The target was the lead, cadmium, zinc and mercury transporting ATPase (copper-translocating P-type ATPase) from Lactobacillales, possibly a single domain of it: MAVFGDLFGKKAQKAEVENGLQKVTVTVDGGYKPETIQLAKGVPAEITFDRKDPSGCLAQVKFKAFDILEDLPLGEKTTIRFTPNQAGKFDYSCGMEMIYGHYTVK

The starting binder was this nanobody, numbered sequentially along its chain: EVQLVESGGGLVQPGGSLRLSCAASGRTFALAAMAWFRQAPGQEREFVAGINLISGRILYADSVRGRFTNSRDNSKNTLYLQMNSLRAEDTAVYYCAASETSSFRGMPRPEFYDYWGQGTLVTVSS

Modelled complex:
């Protein structure tokens, strides 16, 4: 199935690893930019959401795999932490599960 | 791995005060949340207070708000629970818990936490 491999592998933003942490910033503006991020397995991930879009759908971010539901105040950067311990391809979404972002774990 | 060691439990009179400590060791840089839970005999484990280590936000159970204060010493990787105006219903084993996941809305749920201490007994009695 070309959809999963081509989409994630070609457009993924790799998180920068520094001092035992992996960090990436995702701009929230009409969606998640970059839409796909790549995370290393077993390294604590700090994902910073920079919310610029006033849409109520984008006011929260949800990572079902980690039971995360966090508010993203408009005009602010919000950082979440989790350690991805399982390789694969995963989704996250806005609070209403209407807009999706993606992360891969290798 | 992370290890959590609680201390400071004991016998105290109603209206008294007690300060619990939870010392974290090991991969403490990986921690993103810490909390206190308690369990009285015949009861389910109950959330008391927690802190999101990334945002600094603190959450208290309604039953302890205004009486208990959650704080930490960043230099010592230690979480404190200052318990004032203690009542008989505060009698319980108090557990420290920690998670590598940051979530304010997940904080009151025991299944959110990856690491648990052995507990320290607090008895409030005349």
């Amino acid at each position: 199935m070309a959809v999963f491999g081509d989409l994630f592998g070609k457009k993924a933003q790799k998180a920068e690893v520094e001092n035992g942490l992996q960090k990436v910033t995702v701009t929230v503006d009409g969606g998640y930019k970059p839409e796909t991020i790549q995370l290393a397995k077993g390294v604590p991930a700090e994902i910073t959401f920079d919310r610029k879009d006033p849409s109520g759908c984008l006011a929260q971010v949800k990572f079902k795999a980690f039971d995360i539901l966090e508010d993203l105040p408009l005009g602010e950067k919000t950082t979440i932490r989790f350690t991805p311990n399982q390789a694969g391809k995963f989704d996250y979404s806005c609070g209403m599960e209407m807009i999706y972002g993606h992360y891969t774990v290798k | 791995e992370v290890q959590l060691v609680e201390s400071g439990g004991g016998l105290v009179q109603p209206g008294g005060s007690l300060r619990l400590s939870c010392a974290a060791s090991g991969r403490t840089f990986a921690l993103a949340a810490m909390a206190w839970f308690r369990q009285a005999p015949g009861q389910e484990r109950e959330f008391v207070a927690g802190i999101n280590l990334i945002s600094g936000r603190i959450l208290y159970a309604d039953s302890v708000r205004g009486r208990f204060t959650n704080s930490r010493d960043n230099s010592k990787n230690t979480l404190y629970l200052q318990m004032n105006s203690l009542r008989a219903e505060d009698t319980a084993v108090y557990y420290c818990a920690a998670s590598e996941t940051s979530s304010f809305r997940g904080m009151p749920r025991p299944e959110f936490y990856d690491y648990w201490g052995q507990g320290t007994l607090v008895t409030v009695s005349s």

All structures and binding outcomes described here came from computed predictions, and none was measured.

The first variant carried E100→N in the binder's CDR3 loop, and predicted affinity decreased sharply. E100 had formed a hydrogen bond with the target's T83. Asparagine can also form hydrogen bonds, but it is shorter and uncharged, so it may have lacked the reach or the acceptor strength. The variant could not be placed reliably on the target, leaving no new contacts to inspect.

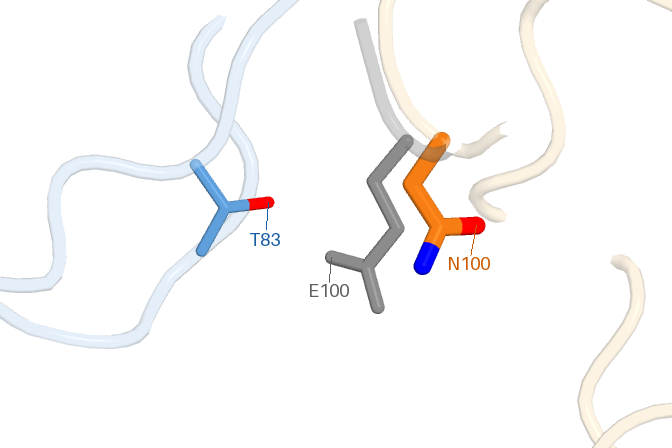
E100→N beside target T83, with the old side chain in gray, the new one in orange and the target in blue. Here and below, any dashes link polar atoms that lie close in one sampled model; only those that persist from model to model count as bonds in the text.

With R105→I, also in CDR3, the modelled interaction became much weaker. The arginine had rested against the target's L69. Isoleucine might seem a natural partner for leucine, but no dependable complex emerged, suggesting that arginine's length or charge mattered.

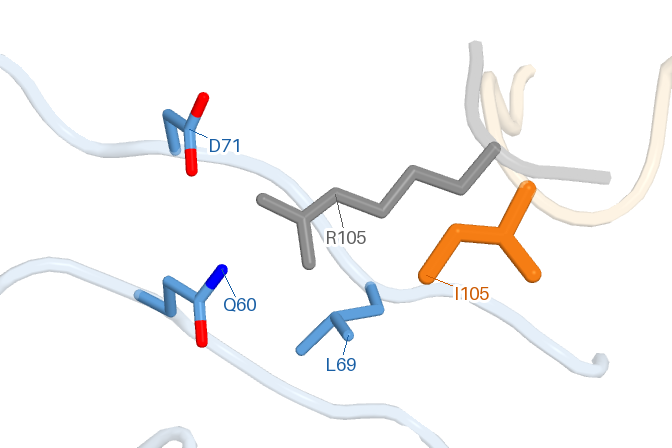
R105→I with target Q60, L69 and D71.

Combining S102→M and S103→R in CDR3 caused a large decrease in predicted affinity. S102 had lain against the target's R81 and hydrogen-bonded to its backbone through both main chain and side chain, while S103 touched the target's I68. Such a close approach probably left little room for long side chains, although the variant's placement was uncertain and neither substitution was tested alone.

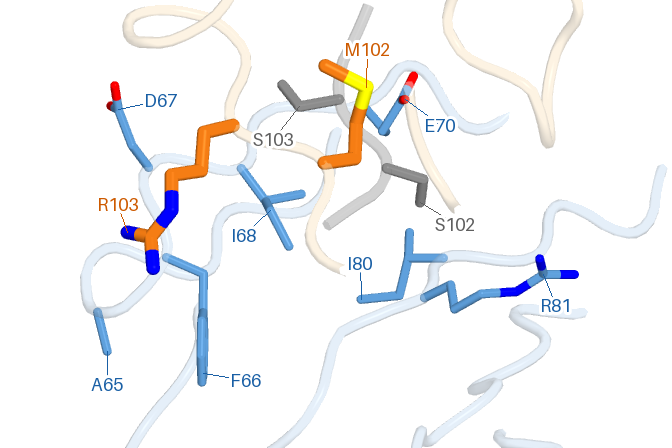
S102→M and S103→R among target residues including D67, I68 and R81.

In CDR1, R27→N greatly weakened the modelled interaction. R27 had only grazed the target's G42 and P44, and the variant had no reliable bound arrangement, so the contacts did not explain the loss.

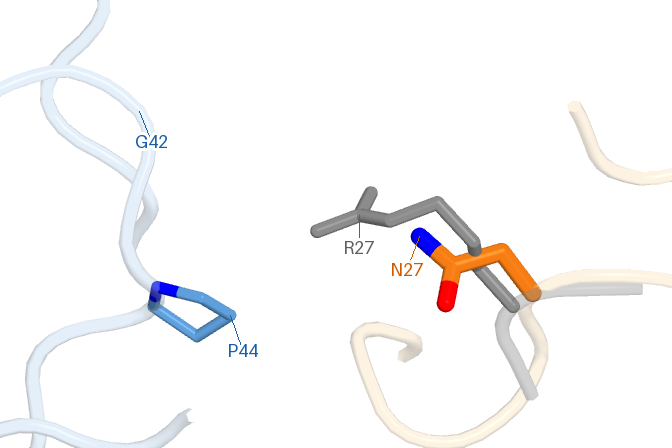
R27→N near target G42 and P44.

Predicted affinity also fell steeply with N52→K in CDR2. N52 had made marginal contact with the target's E70. A lysine there could in principle have formed a salt bridge, but no credible complex was obtained. Placing an opposite charge nearby was evidently not enough.

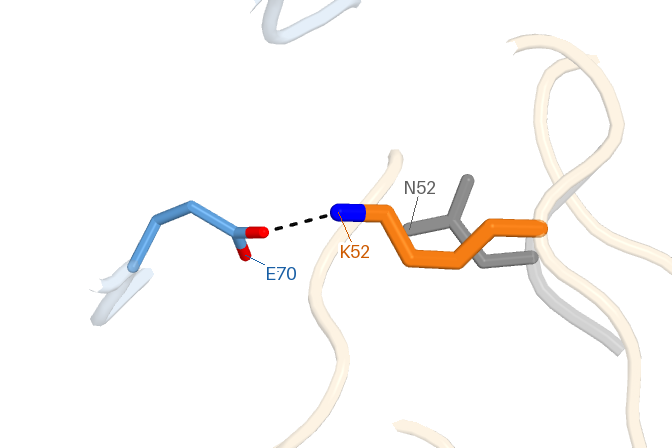
N52→K near target E70.

The next variant paired R27→L with S102→A, and its modelled interaction was far weaker. Alanine removed the hydroxyl that S102 had offered to the backbone of the target's R81, a plausible cost. However, the variant's position was unresolved, and replacing R27 alone had already been damaging, so either substitution could have been responsible.

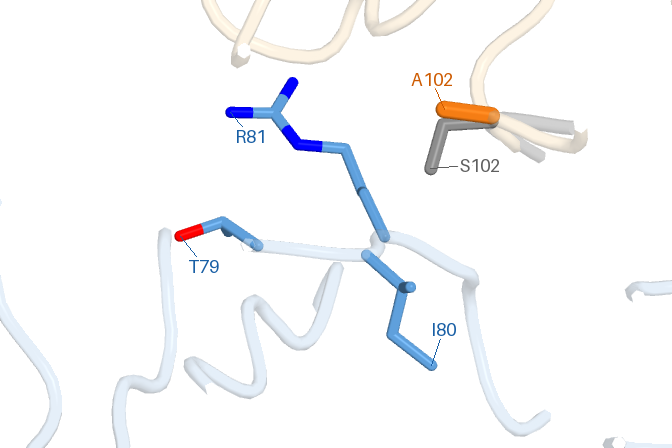
S102→A with target T79, I80 and R81.

Together, S103→N and R109→Y in CDR3 lowered predicted affinity greatly. S103 had sat against the target's I68, and R109 had formed a salt bridge with the target's D67, which neutral tyrosine cannot reproduce. Lost charge pairing and crowding at position 103 were both possible causes, with no trustworthy structure to separate them.

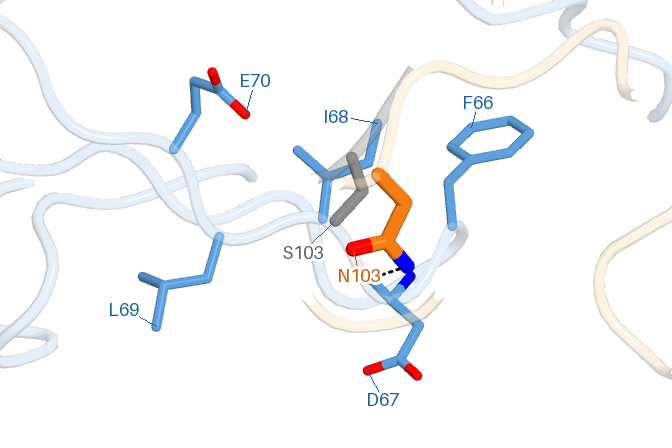
S103→N alongside the target stretch from F66 to E70.

With F29→Y and L31→V in CDR1, predicted affinity increased, and this variant replaced the starting nanobody as the best design so far. Y29 retained the phenylalanine's contact with the target's P44 and its backbone hydrogen bond to R81, and also reached the target's G20. L31 had brushed R81, whereas V31 made no lasting contact. Broader aromatic packing against the target's loops may have helped, but the gain belonged to the pair, and both substitutions were carried forward.

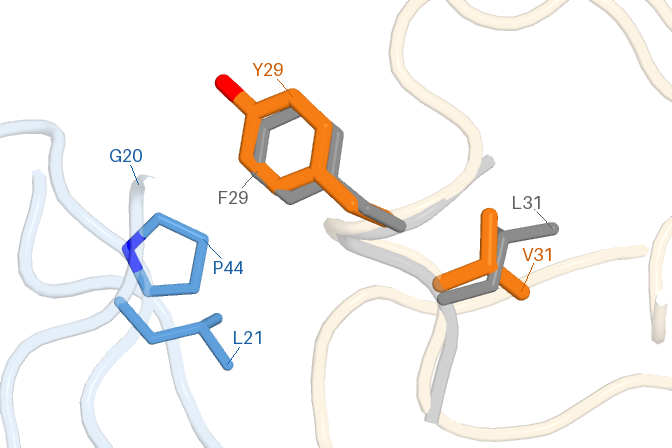
F29→Y and L31→V with target G20, L21 and P44.

On that background, T101→A in CDR3 left predicted affinity essentially unchanged and was not kept. Threonine had packed against the target's I68, while alanine only skimmed F66, R81 and F82. The threonine's packing therefore seemed dispensable, at least when its replacement was small.

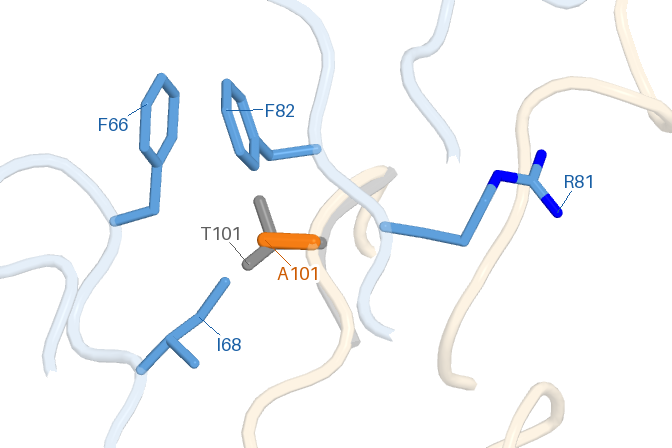
T101→A amid target F66, I68, R81 and F82.

The charge reversal E100→K made the modelled interaction much weaker. In the best design so far, E100 both leaned on the target's T83 and hydrogen-bonded to it, whereas the lysine variant found no well-defined position. Lysine's side chain is long but cannot accept a hydrogen bond. Taken with the asparagine result, this suggested a need for both reach and a good acceptor.

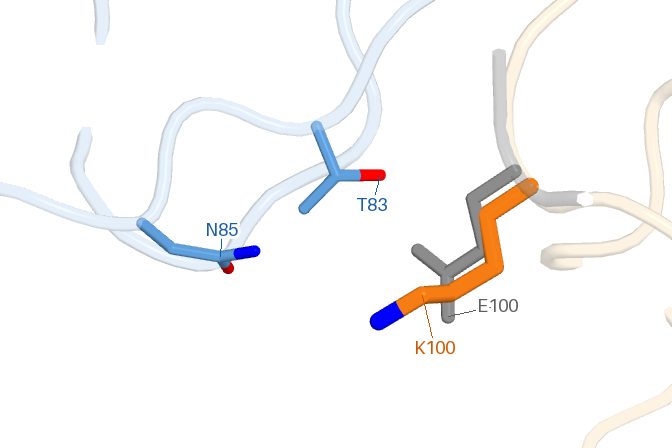
E100→K with target T83 and N85.

Predicted affinity decreased when T101→R was combined with R105→A. R101 exchanged contact with the target's I68 for packing against F66 and F82 and a hydrogen bond to the F66 backbone. A105 hardly reached the target's L69, where the arginine had rested. Elsewhere, the binder's E100 stopped packing against T83, and its S103 lost a hydrogen bond to the backbone of the target's D67. The new contacts apparently did not repay these losses.

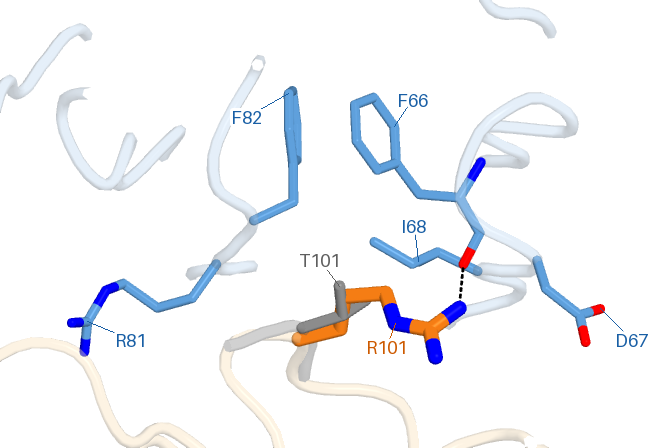
T101→R with target F66, D67, I68, R81 and F82.

A variant bearing S103→K and F104→L in CDR3 showed a far weaker modelled interaction. S103 had been tucked against the target's I68 and bonded to the D67 backbone, while the backbone of F104 hydrogen-bonded to the target's E70. No reliable complex remained. Every larger residue tried at 103 had now accompanied a large loss, hinting at limited space, though always alongside another substitution.

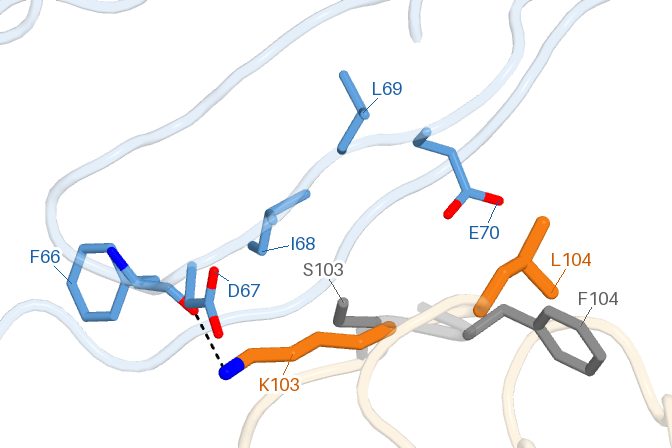
S103→K and F104→L along target residues F66 to E70.

Pairing T101→W with F104→E sharply decreased predicted affinity. The old residues had contacted the target's I68 and E70, respectively, and the new ones could not be located with confidence. Tryptophan might have been too bulky, or glutamate might have been repelled by E70. This variant alone could not distinguish the two.

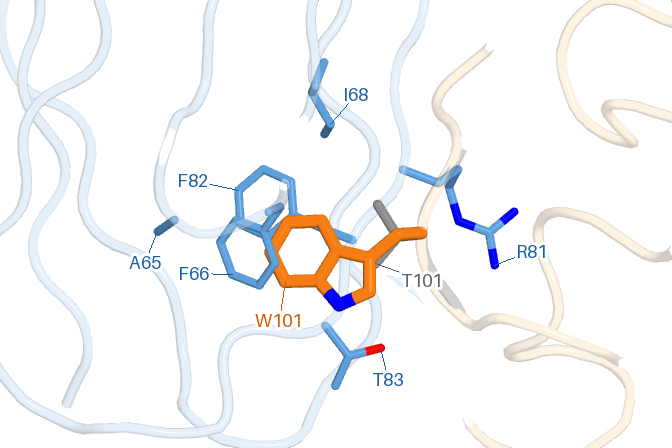
T101→W, laid onto the earlier design's pose, among target residues including F66, I68 and F82.

F104→E by itself strengthened the modelled interaction and joined Y29 and V31 in the best design so far. The backbone hydrogen bond from position 104 to the target's E70 disappeared, and E104 had no persistent target contact. Instead, R57 in the binder's CDR2 gained a salt bridge with E70. The benefit thus appeared indirect, perhaps because removing the ring let those charges meet. The result also pointed to tryptophan as the problem in the preceding variant.

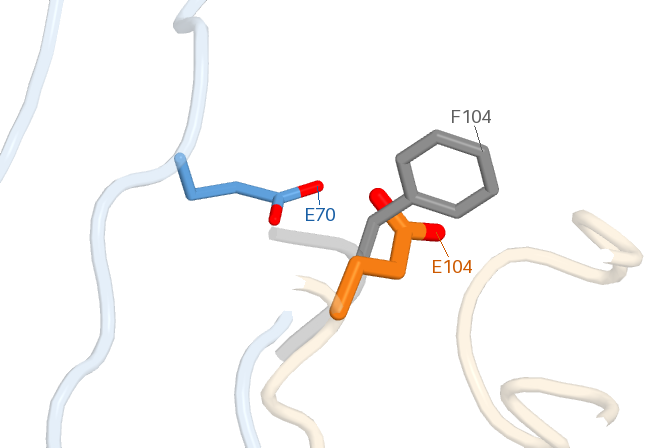
F104→E near target E70.

The reversion Y29→F made no appreciable difference to predicted affinity, so Y29 stayed. Phenylalanine preserved the packing against the target's G20 and P44 and the backbone hydrogen bond to R81, and added contact with L21. In this background the ring seemed sufficient without the hydroxyl, a reason for caution in crediting the earlier CDR1 gain to tyrosine.

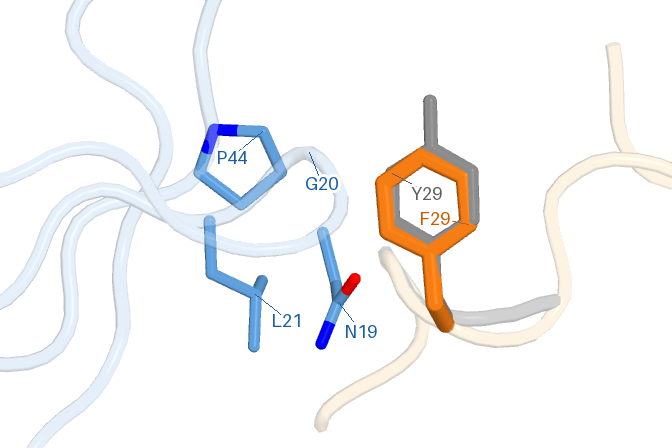
Y29→F with target N19, G20, L21 and P44.

After T101→M, the modelled interaction was much weaker. Methionine kept contact with the target's I68 and added F66 and F82. The binder's S103 and E104 also gained hydrogen bonds to E70, and its F112 settled against I68. However, the binder lost the salt bridges from R57 to E70 and from R105 to D67, along with the bond from S103 to the D67 backbone. The larger side chain probably shifted CDR3, buying extra packing at the expense of more valuable polar contacts.

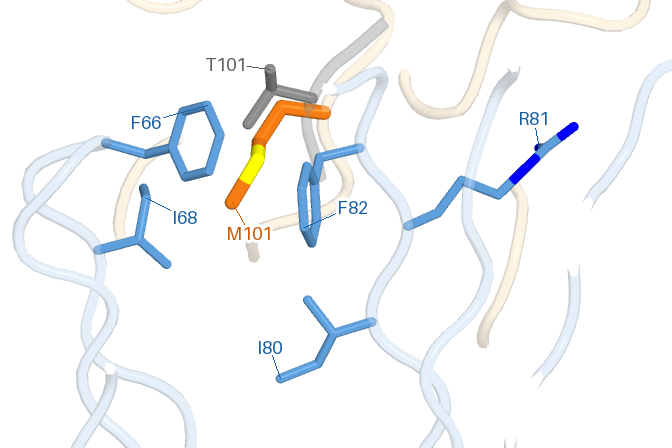
T101→M amid target F66, I68, I80, R81 and F82.

Y29→F together with F112→Q in CDR3 produced a large drop in predicted affinity. This time F29 touched the target's G20 and L21 but lost P44 and the backbone hydrogen bond to R81. F112 had made no stable target contact, and Q112 merely grazed the target's D67. The binder's R57 and R105 salt bridges vanished, as did the packing of S102 against R81. Since Y29→F alone had been neutral, F112→Q was implicated, at least in this pairing, perhaps because F112 helped hold CDR3 in shape.

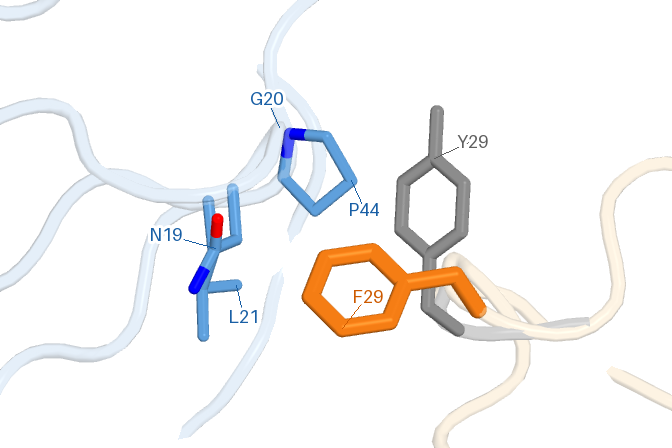
Y29→F in the paired variant, shown with target N19, G20, L21 and P44.

The best design overall carried F29→Y, L31→V and F104→E, and had a confidently modelled interface with much higher predicted affinity than the start: EVQLVESGGGLVQPGGSLRLSCAASGRTYAVAAMAWFRQAPGQEREFVAGINLISGRILYADSVRGRFTNSRDNSKNTLYLQMNSLRAEDTAVYYCAASETSSERGMPRPEFYDYWGQGTLVTVSS

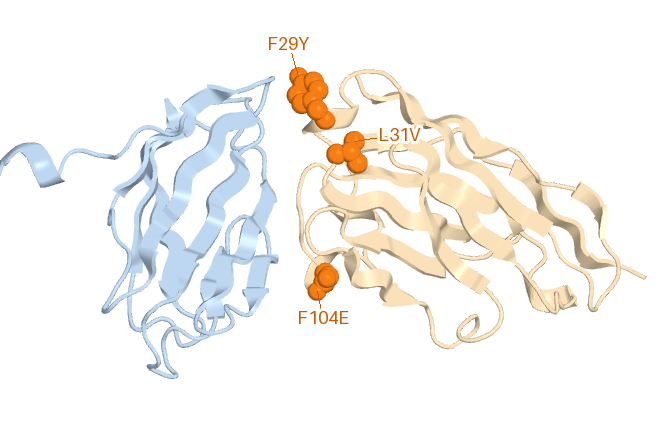
The whole final complex, with the target in pale blue, the binder in pale orange and side chains that differ from the start as orange spheres.

The predictions favored a binder that lay closely along the target strand containing R81. The binder's S102 bonded to that backbone, A32 and I54 packed against R81, and a glutamate at 100 reached the target's T83. An aromatic ring at binder position 29, either tyrosine or phenylalanine, covered the target's G20 and P44. The target's acidic residues were met by arginines, with R57 pairing with E70, and R105 and R109 with D67. Near the target's I68, small side chains were preferred: threonine or alanine at 101 and probably serine at 103. At 104, glutamate was favored over phenylalanine despite making no steady contact itself.

The predictions argued against adding bulk at binder positions 101 to 103, replacing E100 or R105, and trading salt bridges for hydrophobic packing. They also favored retaining R27, N52 and probably F112, whose sparse contacts with the target did not make them safe to change.